# Design review: a nanobody against a SWIM zinc finger protein

A tryptophan in a short loop between two helices was the most distinctive residue of this site on a SWIM zinc finger family protein from Magnetococcales. The binder was a nanobody of 118 residues, and both chains are numbered sequentially, without an antibody numbering scheme. All structures were computed, and each binding outcome is a prediction from the modeled interface, not a measurement.

Target sequence: MKELSFLVQNSNDEPHYTVTIRKEKRNVTAFCTCPQGGAGLLCKHRLSLLSGKAKMVIGDNADEVKQITSWIAWTDVGNALNKLAHIQKEIKKAEKEVEEANAGLEKVKQALADARQVLIKAMGD

Starting binder: QVQLQESGGGLVQAGGSLRLSCAASGSTISSNQLGWYRQAPGKEREFVAAISGVIKGGYADSVKGRFTISRDNAKNTVYLQMNSLKPEDTAVYYCAVLTFDGENTEYWGQGTQVTVSS

Computed backbone of the complex, before any changes:
């Protein structure tokens, strides 16, 4: 069984929390002392560390975060994180398509406004 | 159904290098975990390395610093660059995929022999 603990803070506005990550064979578990972790919800602290990101770590073991990436290799946690990242990418693609459609709509709305002005001018007064 | 085909195995002297390839069909590698396992005669199959969109490279302790896993999504292919090979690395190397479909199904290739002579 392997275990690492990290002192973390997302922003200066937040208290410090502790994330503990354990590995036994292909089983990886993670706990965080933050309110979301205590309520059984996914928290940004665990998500960040399981994704191999050390930016939230404020203790002296930030370089140990890279071990977590190796620990989740070929695990259900690693597979779920990969799927999550894929879906987030698909959401961003869809949001961009919506933005482009809205820009097109605004162009057509402006063209209508311009055409109405031309009609008004053509009728006099 | 995922199908996997390994290539690139062979005989090499200790200290040498080999690059294994695994071409996947039936699923894209960008949405799944792909990895390498190996099995020496009389030993259990052991994890070597894995890669995914999140996992840039996960390695067994015995190969860290010597092996590098990578992928080419356009070719739907994963690679294992093996440097500083040792006789202890002699094994059949298997490519594998762990799919995410709620059951996390494992698919395996047929394997490729790597032999490292002293």
């Amino acid at each position: 069984m392997k275990e690492l603990s990290f002192l973390v803070q997302n922003s200066n506005d937040e208290p410090h929390y502790t994330v503990t990550i354990r590995k036994e064979k292909r089983n990886v578990t993670a706990f965080c002392t933050c309110p979301q972790g205590g309520a059984g919800l996914l928290c940004k602290h665990r998500l960040s560390l399981l994704s191999g990101k050390a930016k939230m770590v404020i203790g002296d073991n930030a370089d140990e975060v890279k071990q977590i990436t190796s620990w989740i290799a070929w695990t259900d946690v690693g597979n779920a994180l990969n799927k999550l990242a894929h879906i987030q990418k698909e959401i961003k693609k869809a949001e961009k398509e919506v933005e482009e459609a809205n820009a097109g709509l605004e162009k057509v709305k402006q063209a209508l406004a311009d055409a109405r002005q031309v009609l008004i001018k053509a009728m006099g007064d | 159904q995922v199908q996997l085909q390994e290539s690139g195995g062979g005989l090499v002297q200790a200290g040498g290098s080999l690059r294994l390839s695994c071409a996947a069909s039936g699923s894209t590698i960008s949405s799944n975990q792909l990895g390498w396992y190996r099995q020496a005669p009389g030993k259990e199959r052991e994890f070597v390395a894995a890669i995914s969109g999140v996992i840039k490279g996960g390695y067994a302790d015995s190969v860290k610093g010597r092996f590098t896993i990578s992928r080419d999504n356009a070719k739907n292919t994963v690679y294992l660059q093996m440097n500083s090979l040792k006789p202890e690395d002699t094994a059949v190397y298997y490519c594998a995929v762990l799919t995410f479909d709620g059951e996390n199904t494992e698919y395996w290739g047929q394997g490729t022999q790597v032999t490292v002579s002293s």

At the start, binder Q33, Y37, F47, A96 and L98 surrounded that tryptophan, target W74. The three CDR loops also met the target helix that follows it, where N79 and N82 formed hydrogen bonds to the binder's backbone.

## The tryptophan loop and its borders

Trial 1 made Q33→M + L98→R, in CDR1 and CDR3. With these introduced, the predicted affinity of the binder for the target rose. M33 gave up the glutamine's hydrogen bonds to the backbone of target W74 and T75, but lay against W74, G78 and N79. R98 kept the leucine's contacts with target W74 and N79 and added a salt bridge to D76, despite the like charge of target R26 nearby. Binder E106 also gained a hydrogen bond to W74.

Arginine plausibly suited this spot because its long stem can cover a ring while its tip reaches an acid, though neither replacement was tested alone. Both were carried forward.

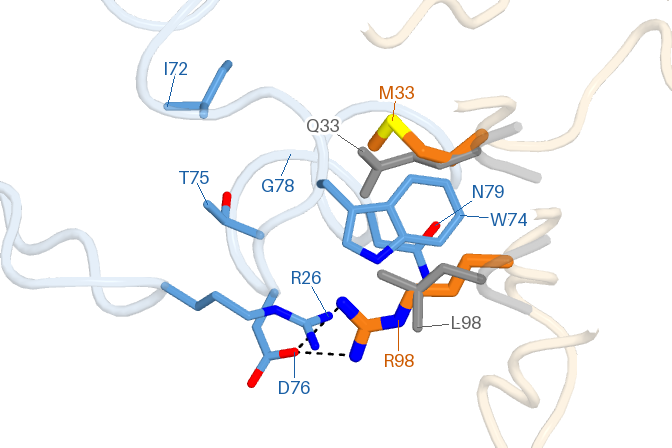
Q33→M + L98→R near target R26, W74, D76 and N79, with old side chains in gray, new ones in orange and target residues in blue. Each close-up shows one of several predicted models, with close polar atoms joined by dashes; the description keeps to bonds found in a majority of the models.

Trial 2 made S31→N + A50→V, in CDR1 and CDR2. This variant's modeled engagement with the target likely faded, and it was set aside. N31 kept the backbone hydrogen bond to target N82, and V50 still rested on target A73. Nearby, however, binder F47 lost target W74, binder I55 lost A73, and binder Y59 lost a backbone hydrogen bond to S70, while binder M33 gained A73. The branched valine may have displaced its neighbors.

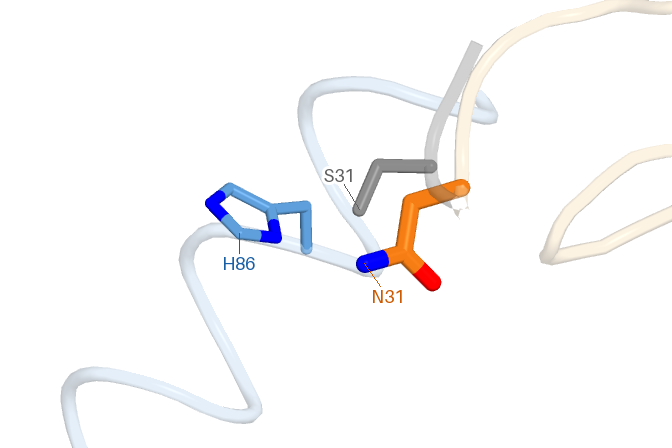
S31→N shown with target H86.

Trial 3 made A96→M + R98→Y, both in CDR3. The binder bearing them was predicted to stick far worse than the best design so far. A96 and R98 had both lain against target W74, and the variant could not be placed reliably enough to read new contacts. Tyrosine cannot form the salt bridge to target D76, and methionine may have crowded the tryptophan, so either could have contributed.

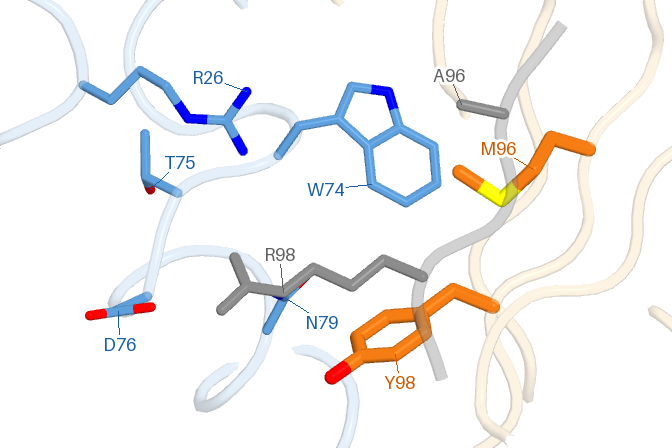
A96→M + R98→Y beside target R26, W74, T75, D76 and N79.

## The helical faces on either side of the loop

Trial 4 made G57→K + T99→N, in CDR2 and CDR3. Binding was expected to decrease relative to the best design so far. G57 had grazed target T69 and S70, whereas K57 found no stable partner. N99 preserved the backbone hydrogen bond to target N79, and binder E106 lost its packing against W74. These small shifts did not clearly explain the decline.

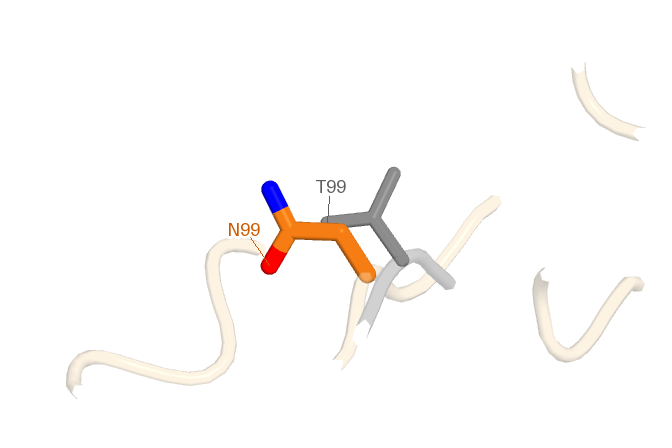
T99→N, with no target residue near enough to be drawn.

Trial 5 made S31→D + S52→R + F100→H, one in each CDR. With these in place, computed affinity fell sharply, and no dependable bound arrangement emerged. All three original residues had met target N82, and F100 had also covered K83 and H86. New charges and a more polar ring may have suited that helical face poorly, but their effects could not be separated.

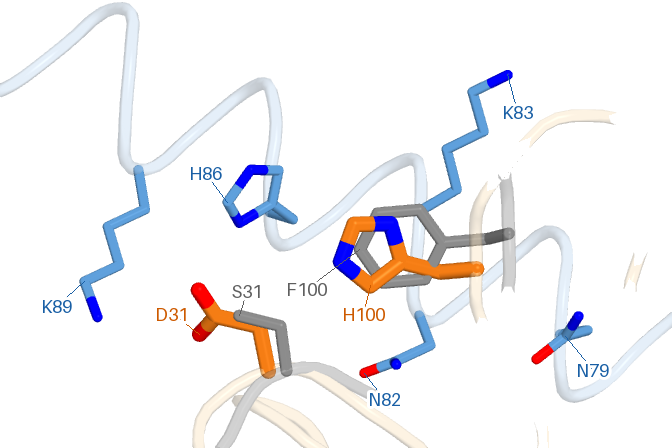
S31→D + F100→H along target N79, N82, K83, H86 and K89.

Trial 6 made G35→D + V54→I + F100→V, again across the three CDRs. Predicted engagement with the target faded severely, leaving the binder's position uncertain. G35 had sat at the edge of target W74, V54 against L81 and N82, and F100 farther along the helix. An aspartate at 35 could have buried a charge beside the tryptophan, and valine at 100 lacks the reach of a ring. The milder change at 54 could not be judged in that company.

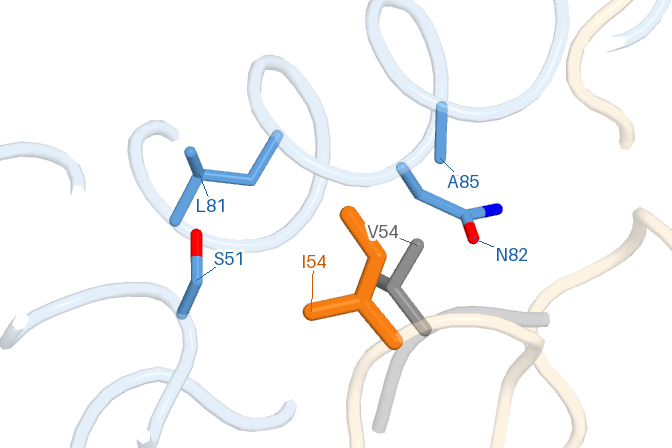
V54→I among target S51, L81, N82 and A85.

Trial 7 made A50→I + T99→H, in CDR2 and CDR3. This binder was modeled as holding the target far worse than the best design so far, with no trustworthy placement. A50 had touched target A73, and T99 had bonded to N79 through its backbone. Crowding at A73 was a plausible cause, consistent with the earlier valine variant, although the histidine could not be excluded.

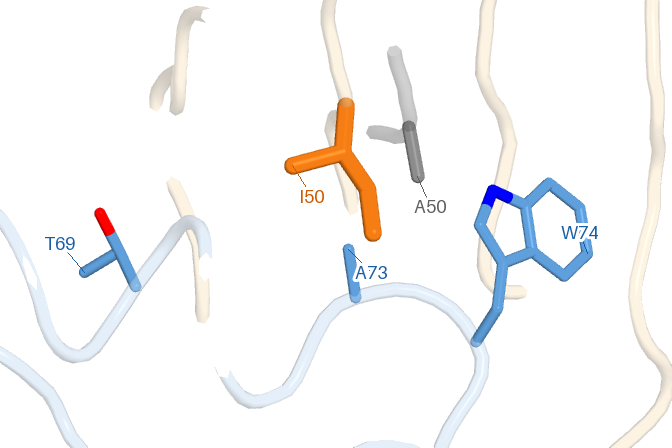
A50→I facing target T69, A73 and W74.

Trial 8 made I55→V + T99→L, in the same two loops. Binding was expected to stay about level with the best design so far, and the pair was not adopted. The shorter V55 retained target T69, I72 and A73 but no longer reached G78. L99 kept the hydrogen bond to target N79, as a backbone contact allows, and binder Y37 gained one to target R26. Both positions appeared to tolerate these hydrophobic alternatives.

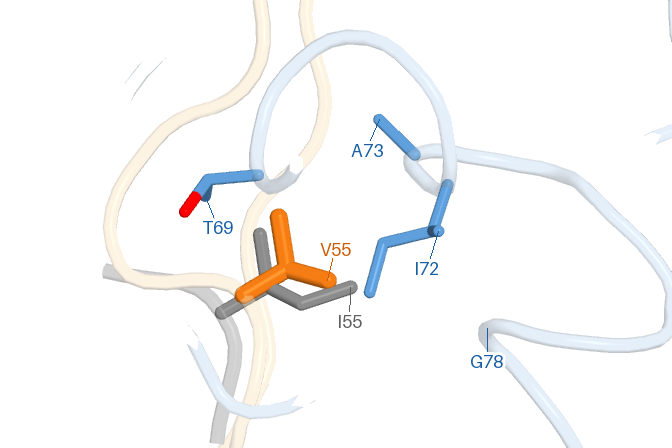
I55→V with target T69, I72, A73 and G78.

Trial 9 made S52→H + T99→H, also in CDR2 and CDR3. With both histidines introduced, predicted affinity fell. H52 added target G78 to the serine's contact with N82, but H99 lost the backbone hydrogen bond to N79 and only skimmed it. Binder I55 traded target I72 and A73 for L81, while binder V54 left L81 and gained H86 and a backbone hydrogen bond to N82. CDR2 seemed to have slid along the helix, gaining contacts at the expense of existing ones.

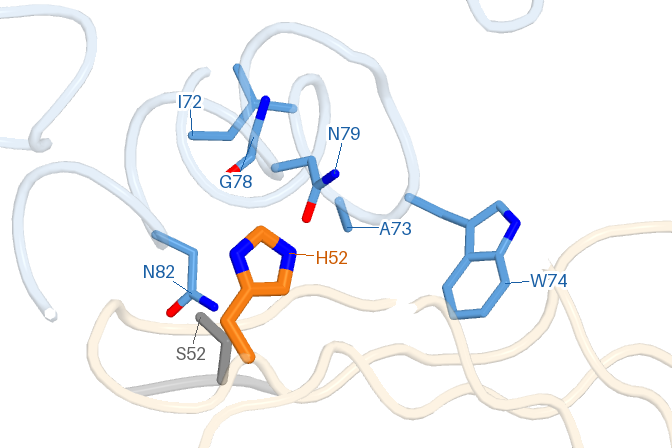
S52→H near target I72, A73, W74, G78, N79 and N82.

## Polar contacts around the tryptophan

Trial 10 made M33→E + T99→P, in CDR1 and CDR3. The variant's modeled engagement likely remained steady, and it was not kept. E33 stayed against target W74 and hydrogen-bonded to its backbone, but dropped the methionine's contacts with G78 and N79. P99 lost the backbone bond to target N79 and merely brushed K83, while binder A50 lost A73. The new hydrogen bond may have offset these losses.

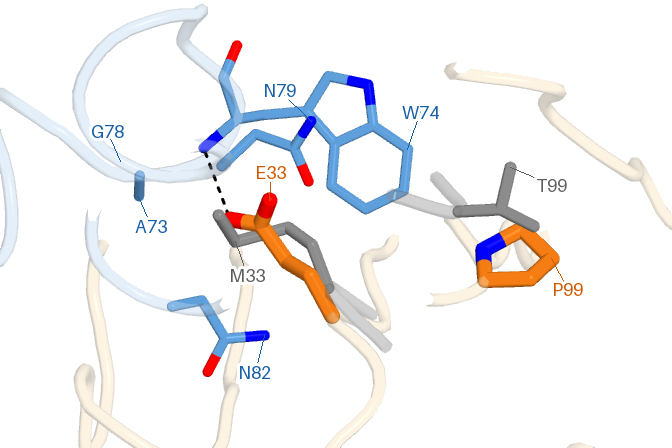
M33→E + T99→P with target A73, W74, G78, N79 and N82.

Trial 11 made G53→S + E106→M, in CDR2 and CDR3. The resulting binder was predicted to stick worse than the best design so far. M106 still touched target W74 but lacked the glutamate's hydrogen bond to it and its salt bridge to target R26. S53 bonded to target N82 through its side chain in place of the backbone, and binder V54 lost contact with N82. Removing the acid beside R26 was a likely cost, though it was not isolated.

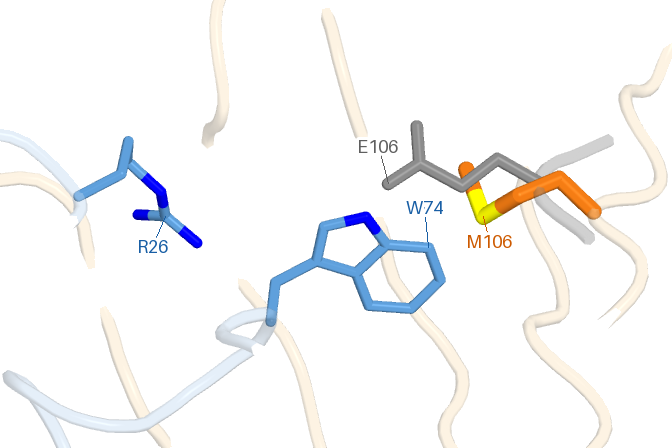
E106→M beside target R26 and W74.

## The N82 to H86 patch and the flanks of the loop

Trial 12 made A50→Y + G58→D + F100→Y, in CDR2 and CDR3. Binding was expected to decrease greatly relative to the best design so far, and the complex could not be modeled with confidence. A50 and G58 had both been close to target A73, where a large ring or a charge may not have fitted. The result said little about tyrosine at 100, where phenylalanine had covered target N82, K83 and H86.

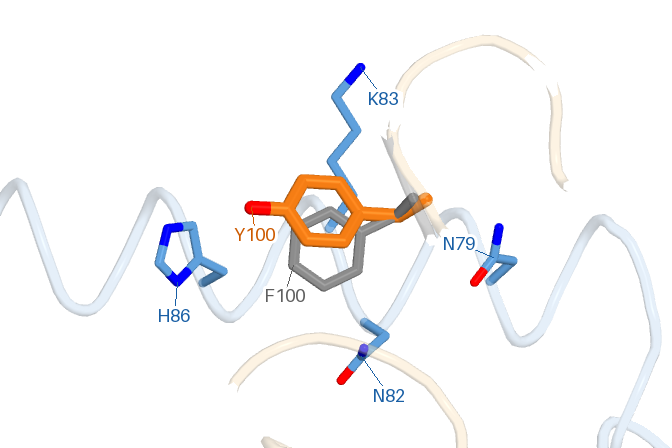
F100→Y shown with target N79, N82, K83 and H86.

Trial 13 made N32→Y + M33→E + F100→W, in CDR1 and CDR3. With these introduced, computed affinity rose, and all three were carried forward. Y32, like the asparagine, hardly met target N82. W100 covered the same target residues as phenylalanine, with a broader ring. E33 again traded target G78 and N79 for a hydrogen bond to the W74 backbone, which binder R98 now also bonded. Binder A50, Y59 and D61 lost their links to target A73, S70 and K2, respectively.

Since E33 had appeared in a level result before, the larger ring at 100 was an attractive explanation, but no variant isolated it.

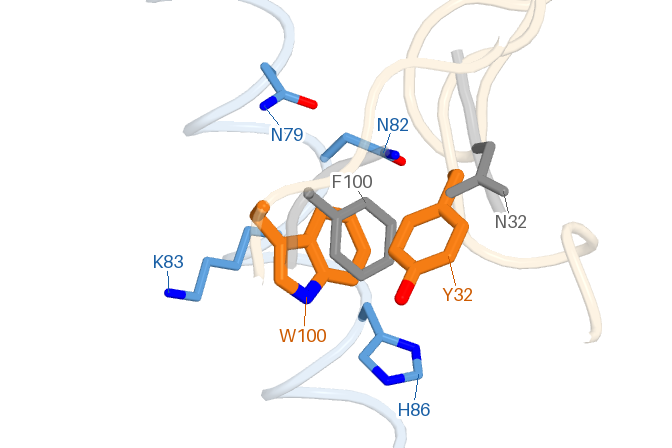
N32→Y + F100→W along target N79, N82, K83 and H86.

Trial 14 made G53→L + G58→A, both in CDR2. Modeled engagement with the target likely intensified, and both were kept. L53 retained the glycine's backbone hydrogen bond to target N82 and added side-chain contact with N82, A85 and H86. A58 turned a glancing approach to target S70 into direct packing. The pair seemed to fill unused space without disturbing other contacts.

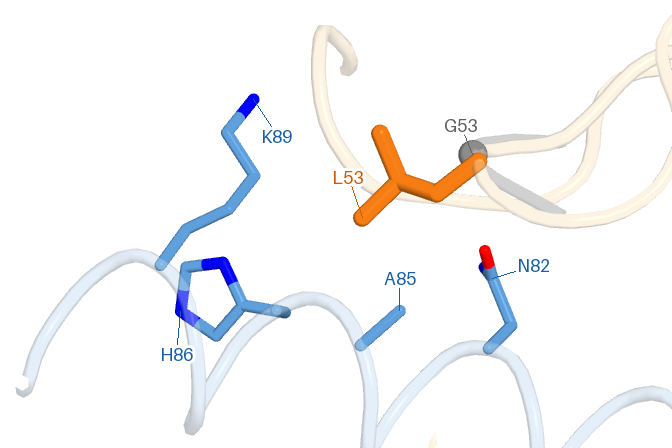
G53→L facing target N82, A85, H86 and K89.

Trial 15 made G35→R + R98→N, in CDR1 and CDR3. The binder bearing them was predicted to hold on far worse than the best design so far. R35 lay against target A73 and W74, where glycine had only grazed W74. N98 still touched W74 but lost the salt bridge to target D76, the hydrogen bonds to the W74 and T75 backbone, and the contact with N79. An arginine at 35 apparently could not stand in for the one at 98, and may have added strain of its own.

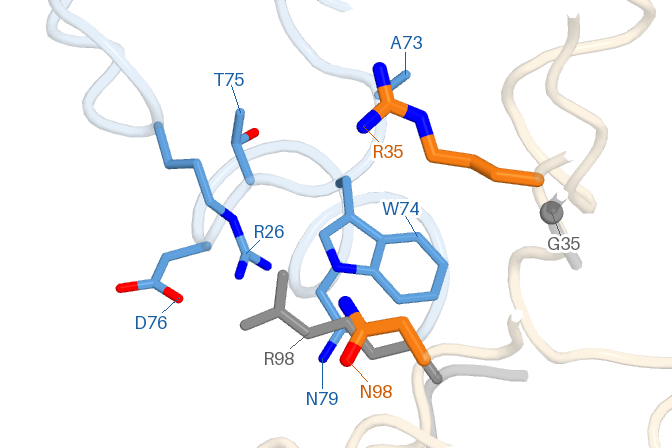
G35→R + R98→N around target R26, A73, W74, T75, D76 and N79.

## The interface as a whole

The best design overall came from trial 14 and differed from the start by N32→Y + Q33→E + G53→L + G58→A + L98→R + F100→W. It was predicted to bind far better than the starting nanobody, with moderate confidence in the modeled interface.

Final binder: QVQLQESGGGLVQAGGSLRLSCAASGSTISSYELGWYRQAPGKEREFVAAISLVIKGAYADSVKGRFTISRDNAKNTVYLQMNSLKPEDTAVYYCAVRTWDGENTEYWGQGTQVTVSS

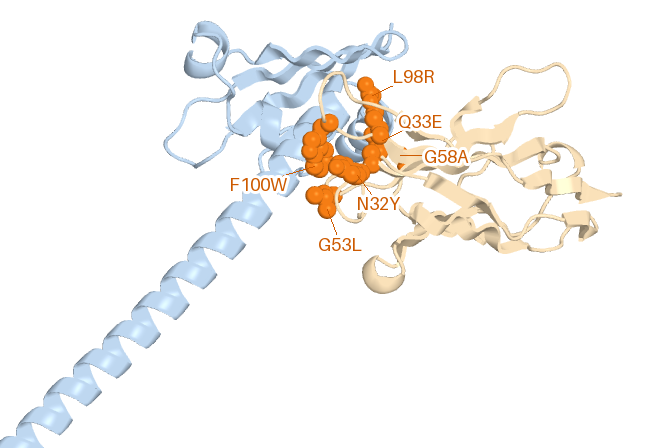
The whole final complex, with the target in pale blue, the binder in pale orange and side chains that differ from the start as orange spheres.

The predictions favored enclosing target W74 with both packing and polar contacts. Binder Y37 and A96 lay against it, glutamates at 33 and 106 hydrogen-bonded to it, and arginine at 98 linked the loop backbone with target D76. On the helices, they favored hydrophobic side chains at binder 53, 54 and 55, a small alanine at 58 and a broad aromatic at 100, alongside backbone hydrogen bonds to target N79 and N82.

They disfavored variants that enlarged binder 50 or 52, put a charge at 35, 57 or 58, shrank the side chain at 100, or removed R98 or E106. Because every trial combined replacements, these preferences remain inferences about individual positions.